The target is the J domain of mouse mitochondrial DnaJ homolog subfamily C member 30.

Target sequence: ALYELLGVPSTATQAQIKAAYYRQSFLYHPDRNPGSAEAAERFTRVSEAYLVLGSTILRRKYDRGL

Starting nanobody, numbered sequentially along the chain: EVQLVESGGGLVEAGGSLRLSCVASGLTISYWAMAWFRQVPGQEREFVSHINMRDGSTYYADSVKGRFTISRDNAKNAMYLQMNELKPDDTAVYYCAADAGRLRGPVSEDVILFWGQGTQVTVSS

Predicted structure:
């Protein structure tokens, strides 16, 4: 789920996760997708995935619950 | 910053009712699995109920089934717990909880990613 939202494997490094977050945020940014509810949802879900995967503490908890 | 803020706790006589609210900021709770837990001092947090935010399906611990009802309001980014027929054994701090997966059956506190600060419920005899 969260790894798939960012388009990275579960073995990704923090650097790869950060790079994926920037890439996905750019692609679905509201400025590039005006009026698209689908892009707005994806942008939000990508940002919230990064709240977890971008934190080593939260990522560790998430990985344990897989 | 993610915050889950509980409210609605208080003192109530046995047999009474309370309605708890959990309002979230920094998360869109309809994309997350949401749950209520409770804790008596000196004990681990006990699972109470969860709701699947996509399909609305609910699950309840046996000790509260039939008396408590979990619900949501996506427009307010909120989750609720209606507690009826309260008993002294329901006395606890109640916590709002969020996890990134689908929850099934009883839930261990160990899988929860985000917690609220808690709201006290006290049921007098």
């Amino acid at each position: 789920a969260l790894y798939e939202l960012l388009g990275v494997p579960s073995t990704a490094t923090q650097a790869q996760i950060k790079a994926a977050y920037y890439r996905q945020s750019f692609l679905y940014h509201p400025d590039r997708n005006p009026g698209s509810a689908e892009a707005a949802e994806r942008f939000t879900r990508v940002s919230e995935a990064y709240l977890v995967l971008g934190s080593t503490i939260l990522r560790r908890k998430y990985d344990r619950g897989l | 910053e993610v915050q889950l803020v509980e409210s609605g706790g208080g003192l109530v006589e046995a047999g009474g009712s309370l309605r708890l609210s959990c309002v979230a900021s920094g998360l869109t709770i309809s994309y997350w699995a949401m749950a209520w837990f409770r804790q008596v001092p000196g004990q681990e947090r006990e699972f109470v109920s969860h709701i699947n935010m996509r399909d609305g399906s609910t699950y309840y611990a046996d000790s509260v089934k039939g008396r408590f009802t979990i619900s949501r309001d996506n427009a307010k980014n909120a989750m609720y717990l209606q507690m009826n027929e309260l008993k002294p054994d329901d006395t606890a701090v109640y916590y709002c909880a969020a996890d990134a997966g689908r929850l099934r059956g009883p839930v261990s506190e160990d899988v929860i990613l985000f917690w609220g600060q808690g709201t006290q419920v006290t049921v007098s005899s």

All structures and changes in binding described here are computed predictions, not measurements.

The first variant changes the nanobody's Y to R at position 31, in CDR1, and L to I at position 113, in CDR3. It is predicted to bind much more weakly. In the parent sequence, Y31 rests against target E41, T44 and R45, and L113 against target V52, K61 and Y62. The variant has no reliable bound model, so neither mutation can be singled out.

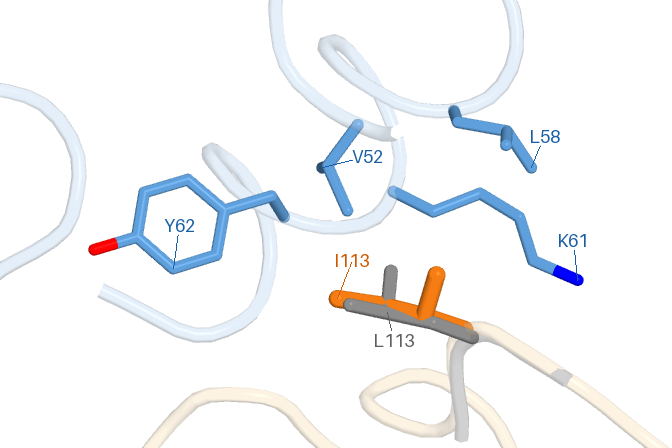
L to I at position 113, with the old side chain gray, the new one orange, and target V52, L58, K61 and Y62 blue. Dashes in these pictures mark polar contacts in a single prediction; the description keeps to bonds found in a majority of the models.

Changing G to D at position 26, in CDR1, and F to L at position 114, in CDR3, is predicted to weaken binding. F114 lies against target V52 and L58, whereas the smaller leucine only grazes L58. D26 finds no lasting partner, and binder T28 loses a hydrogen bond to target E48.

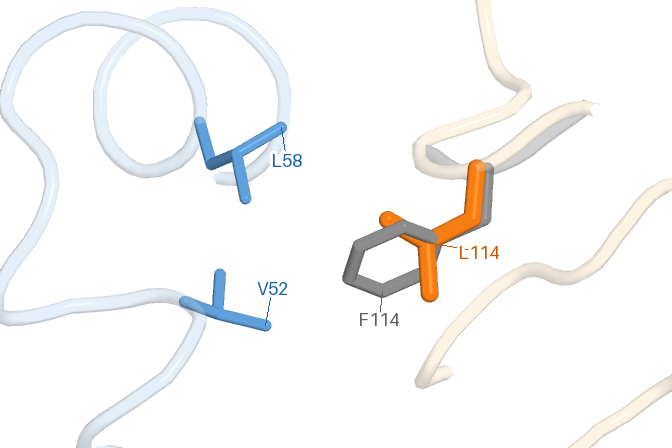
F to L at position 114, beside target V52 and L58.

Next come T to H at position 28, in CDR1, and F to Y at position 114. The pair is predicted to be tolerated, with binding about unchanged. H28 preserves the hydrogen bonds to target E48 and adds contact with T44, while Y114 keeps target L58 but loses V52. Gain and loss may cancel, and the parent sequence stays.

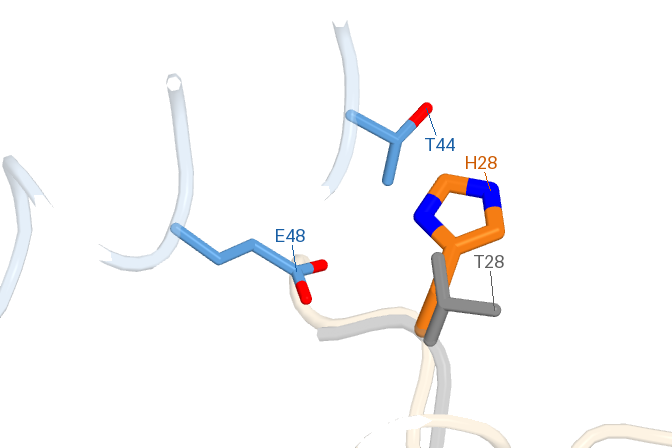
T to H at position 28, beside target T44 and E48.

With G to K at position 26 and Y to K at position 31, the modelled interface deteriorates. K26 makes no stable contact. K31 forms a salt bridge with target E41 but gives up T44 and R45, and binder R54 loses its own bridge to E41. Binder T28 also loses a hydrogen bond to target E48, and binder W32 its contact with target V52. The new charge pair apparently cannot repay these losses.

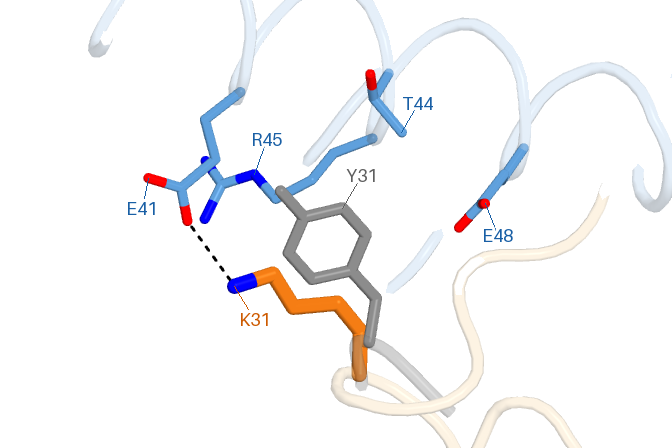
Y to K at position 31, with target E41, T44, R45 and E48.

Mutating L to R at position 113 and F to I at position 114 is predicted to be severely damaging. The original residues together cover target V52, L58, K61 and Y62. The variant cannot be placed with confidence, but a charge and a smaller side chain plausibly suit this largely nonpolar patch poorly.

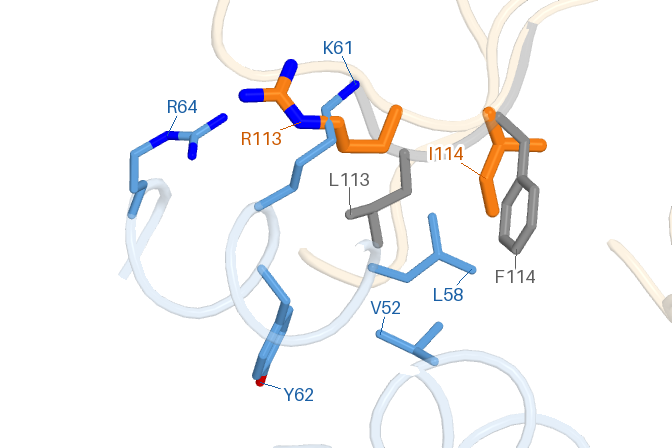
L to R at position 113 and F to I at position 114, overlaid on the parent pose near target V52, L58, K61 and Y62.

For T to N at position 28 with L to V at position 113, the predicted effect is strongly negative. No dependable complex emerges. Valine may be too short to fill leucine's place against target V52, K61 and Y62, or asparagine may disturb the hydrogen bonds to target E48.

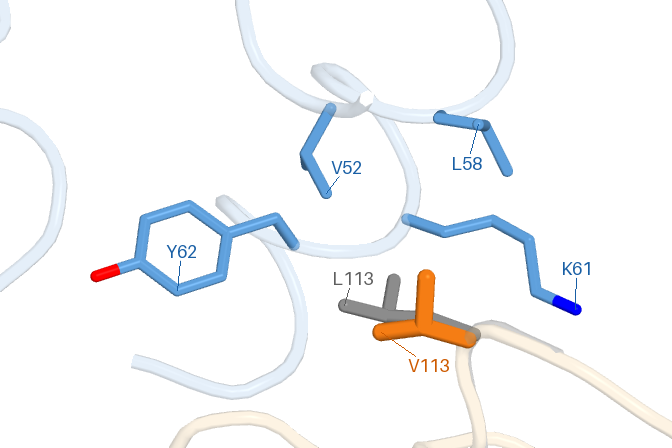
L to V at position 113, overlaid on the parent pose near target V52, L58, K61 and Y62.

A CDR3 variant with V to L at position 111 and I to V at position 112 is predicted to bind more tightly, and becomes the parent sequence. V111 contacts target G65, and the longer leucine reaches R64 as well. Position 112 keeps its hydrogen bond to target K61, which uses the binder's backbone. The added packing may explain the gain, though the mutations are not tested separately. Elsewhere, binder L27 eases off target E48, and binder R54 loses both its salt bridge to target E41 and its proximity to the like-charged R45.

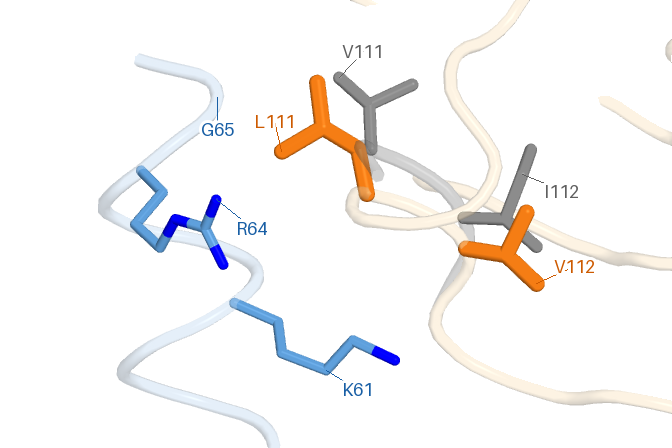
V to L at position 111 and I to V at position 112, with target K61, R64 and G65.

Also in CDR3, R to F at position 102 and L to D at position 111 are predicted to weaken binding greatly. In the parent sequence, R102 hydrogen-bonds to the backbone of target Y62 and G65 and lies against L66. Phenylalanine's side chain cannot make those bonds, and aspartate is a poor substitute for leucine's nonpolar surface. Either could matter, as the variant yields no trustworthy pose.

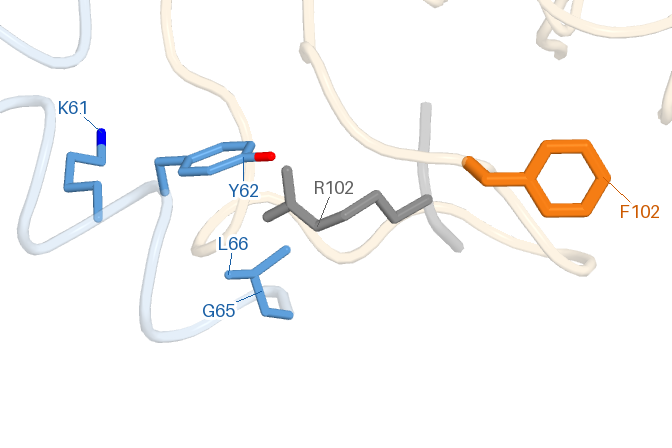
R to F at position 102, with target K61, Y62, G65 and L66.

The modelled interface deteriorates sharply with L to M at position 27, in CDR1, and D to S at position 110, in CDR3. Before and after, position 27 only brushes target E48, and position 110 target K61 and R64. Binder L113 does lose contact with target Y62. Removing a negative charge near two basic residues may also hurt, but the contacts hardly explain so large an effect.

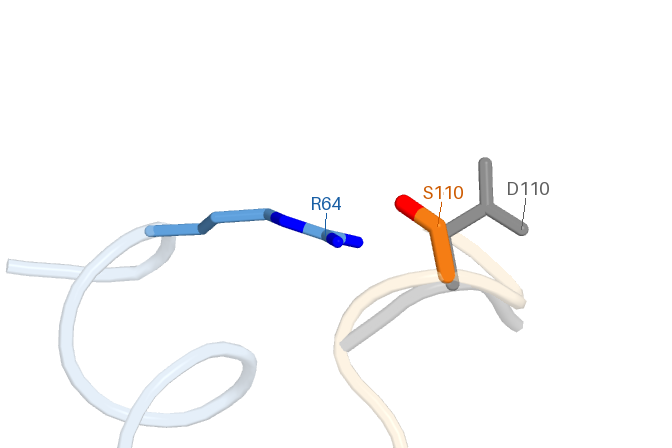
D to S at position 110, beside target R64.

Combining R to A at position 102 with F to Y at position 114 is predicted to be highly damaging, and leaves the binding pose uncertain. Alanine cannot reproduce arginine's hydrogen bonds to the target backbone. Y114 appeared earlier in a tolerated pair, so suspicion falls on A102, although that was in a different background.

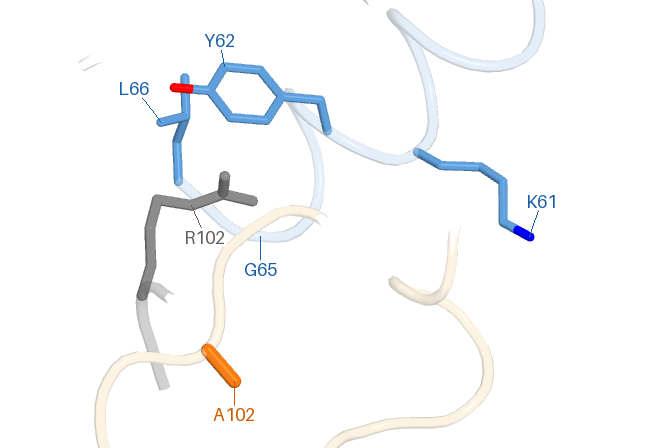
R to A at position 102, overlaid on the parent pose near target K61, Y62, G65 and L66.

Changing N to L at position 52, in CDR2, and D to E at position 110 is predicted to strengthen binding, and both mutations are carried forward. Binder position 52 has no persistent target contact in either form, and E110, like the aspartate, only skims target K61 and R64. Glutamate may bring its charge closer to them, but the contacts show no clear cause.

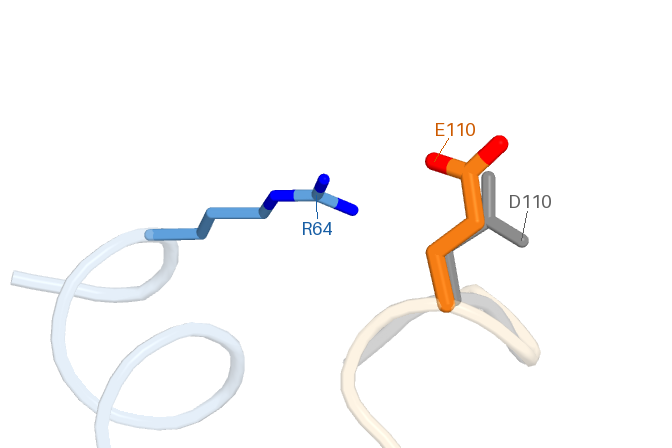
D to E at position 110, beside target R64.

With A to S at position 33, in CDR1, and R to I at position 54, in CDR2, the modelled interface improves, giving a new parent sequence. In the preceding model, R54 again sits near target R45, so a neutral replacement plausibly relieves repulsion. Neither new residue steadily touches the target, and an indirect contribution from S33 remains possible.

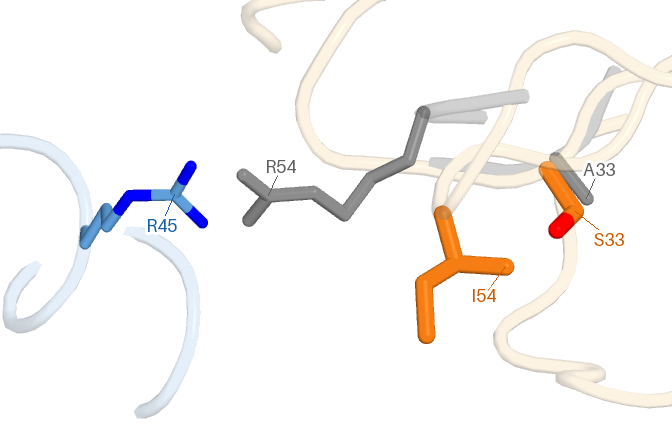
R to I at position 54 and A to S at position 33, with target R45.

The variant carrying L to I at position 27 and F to T at position 114 is predicted to bind far more weakly. It has no reliable pose. Since L27 only grazes target E48 and L51, the likelier cause is the small, polar threonine replacing an aromatic ring against target V52 and L58.

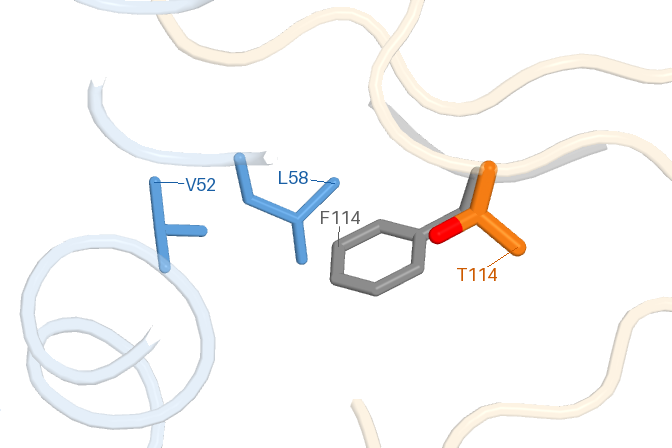
F to T at position 114, overlaid on the parent pose near target V52 and L58.

For L to E at position 111 and L to F at position 113, the predicted effect is heavily negative. E111 gives up leucine's packing against target R64 and G65 and merely brushes K61. F113 keeps leucine's partners and adds target L58, but binder F114 loses target V52 and binder W32 loses target L2. The larger ring may gain its contact by crowding its neighbours.

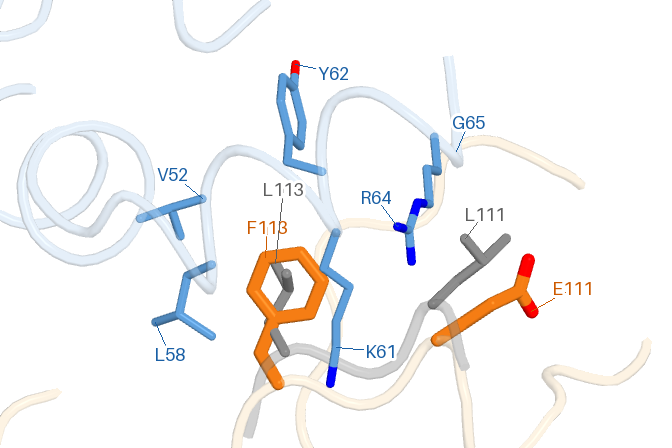
L to F at position 113 and L to E at position 111, with target V52, L58, K61, Y62, R64 and G65.

Mutating M to P at position 53, in CDR2, and V to Y at position 112 is predicted to weaken binding drastically. M53 has no regular target partner, and V112 bonds to target K61 through its backbone. Proline or the bulky tyrosine might distort its loop, but there is no confident model to show this.

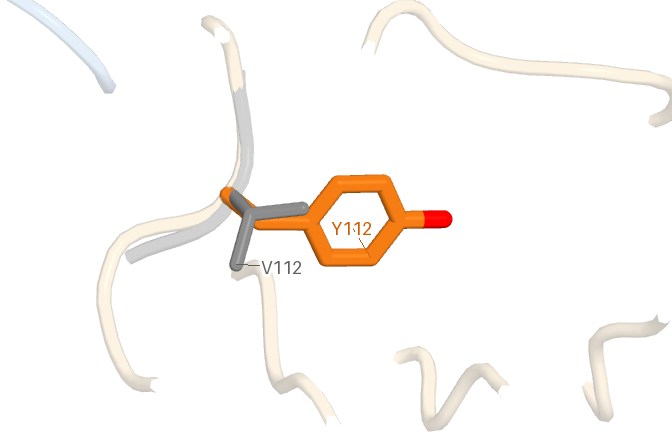
V to Y at position 112, overlaid on the parent pose, with no target residue close enough to draw.

Together, T to S at position 28 and Y to R at position 31 are predicted to be very damaging. S28 keeps the backbone hydrogen bond to target E48 but loses the side-chain one. R31 forms a salt bridge with that glutamate and still contacts target R45, but leaves T44. As with lysine, a new salt bridge does not appear to offset the accompanying losses.

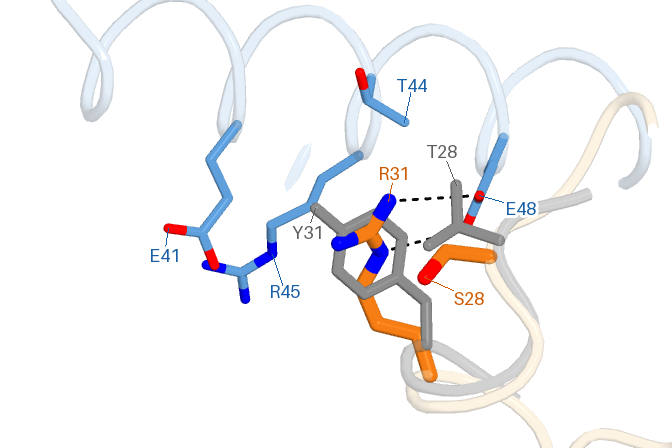
Y to R at position 31 and T to S at position 28, with target E41, T44, R45 and E48.

With E to D at position 110 and L to R at position 113, the nanobody is predicted to bind much more weakly. E110 now rests against target R64 in the parent sequence, and aspartate may fall short. The pose is unresolved, but arginine again seems ill suited to leucine's site on target V52, K61 and Y62.

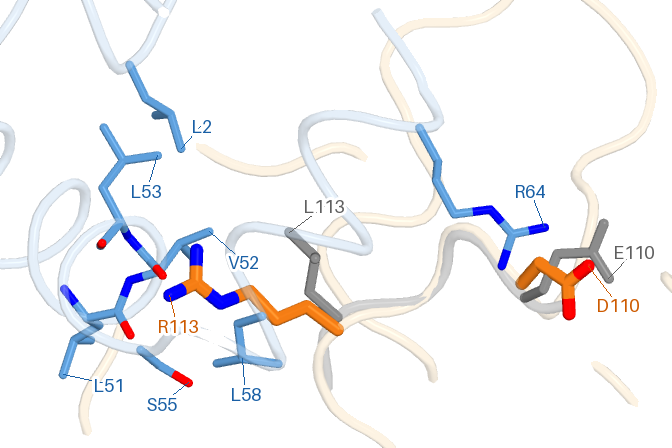
L to R at position 113 and E to D at position 110, overlaid on the parent pose with target residues including V52, L58 and R64.

The predicted effect of M to A at position 53 and V to I at position 112 is negative. Position 53 still makes no stable target contact, and I112 keeps the backbone bond to target K61. Binder R102, whose earlier contacts are missing in this parent sequence, even regains target Y62, G65 and L66. The contacts do not explain the decline.

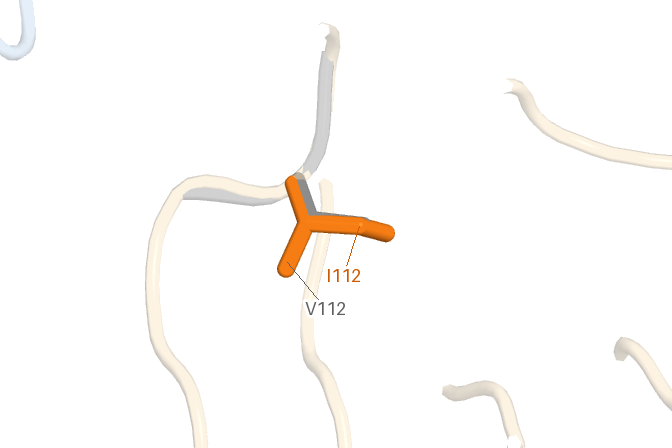
V to I at position 112, with no target residue close enough to draw.

Changing T to S at position 28 and E to R at position 110 makes the modelled interface deteriorate steeply. Here S28 retains the hydrogen bonds to target E48, while R110 loses glutamate's packing against target R64 and only grazes K61. A positive charge beside these basic residues is the more plausible cause.

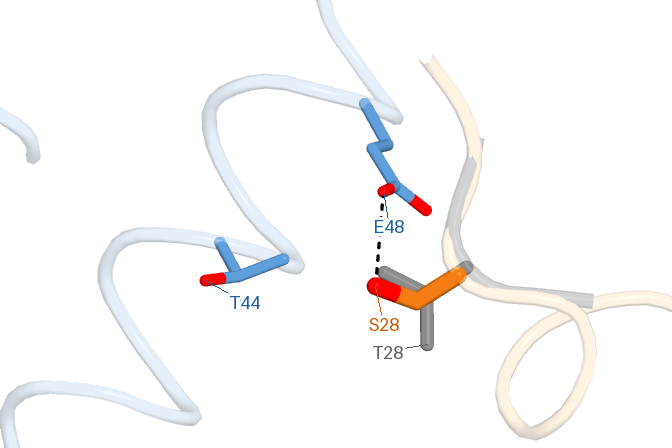
T to S at position 28, beside target T44 and E48.

The best design overall is predicted to bind far more tightly than the start, with a confidently modelled interface. It carries A to S at position 33, N to L at position 52, R to I at position 54, D to E at position 110, V to L at position 111 and I to V at position 112.

Its sequence: EVQLVESGGGLVEAGGSLRLSCVASGLTISYWSMAWFRQVPGQEREFVSHILMIDGSTYYADSVKGRFTISRDNAKNAMYLQMNELKPDDTAVYYCAADAGRLRGPVSEELVLFWGQGTQVTVSS

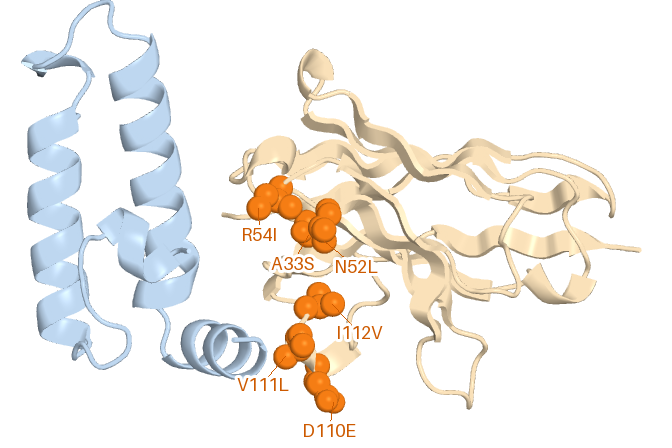
The final complex, with the target pale blue, the binder pale orange and the side chains that differ from the start as orange spheres.

Against this target, the predictions favor a nonpolar stretch of CDR3: L113 on target V52, K61 and Y62, F114 on target V52 and L58, and L111 on target R64 and G65. Around it, binder A100 contacts target Y62, a compact V112 offers its backbone to target K61, and an acidic E110 lies against target R64. In CDR1, they favor hydrogen-bond donors to target E48 at positions 28 and 32, with the W32 ring against target L2 and V52 and the Y31 ring against target T44 and R45. A neutral residue appears preferable at binder position 54, and R102 seems worth keeping although its contacts vary between models.

The predictions disfavor variants with a positive charge at binder positions 31, 110 or 113, an acid at 111, a smaller side chain at 114, or isoleucine, valine or phenylalanine in place of L113. Because the mutations all came in pairs, each of these preferences remains an inference.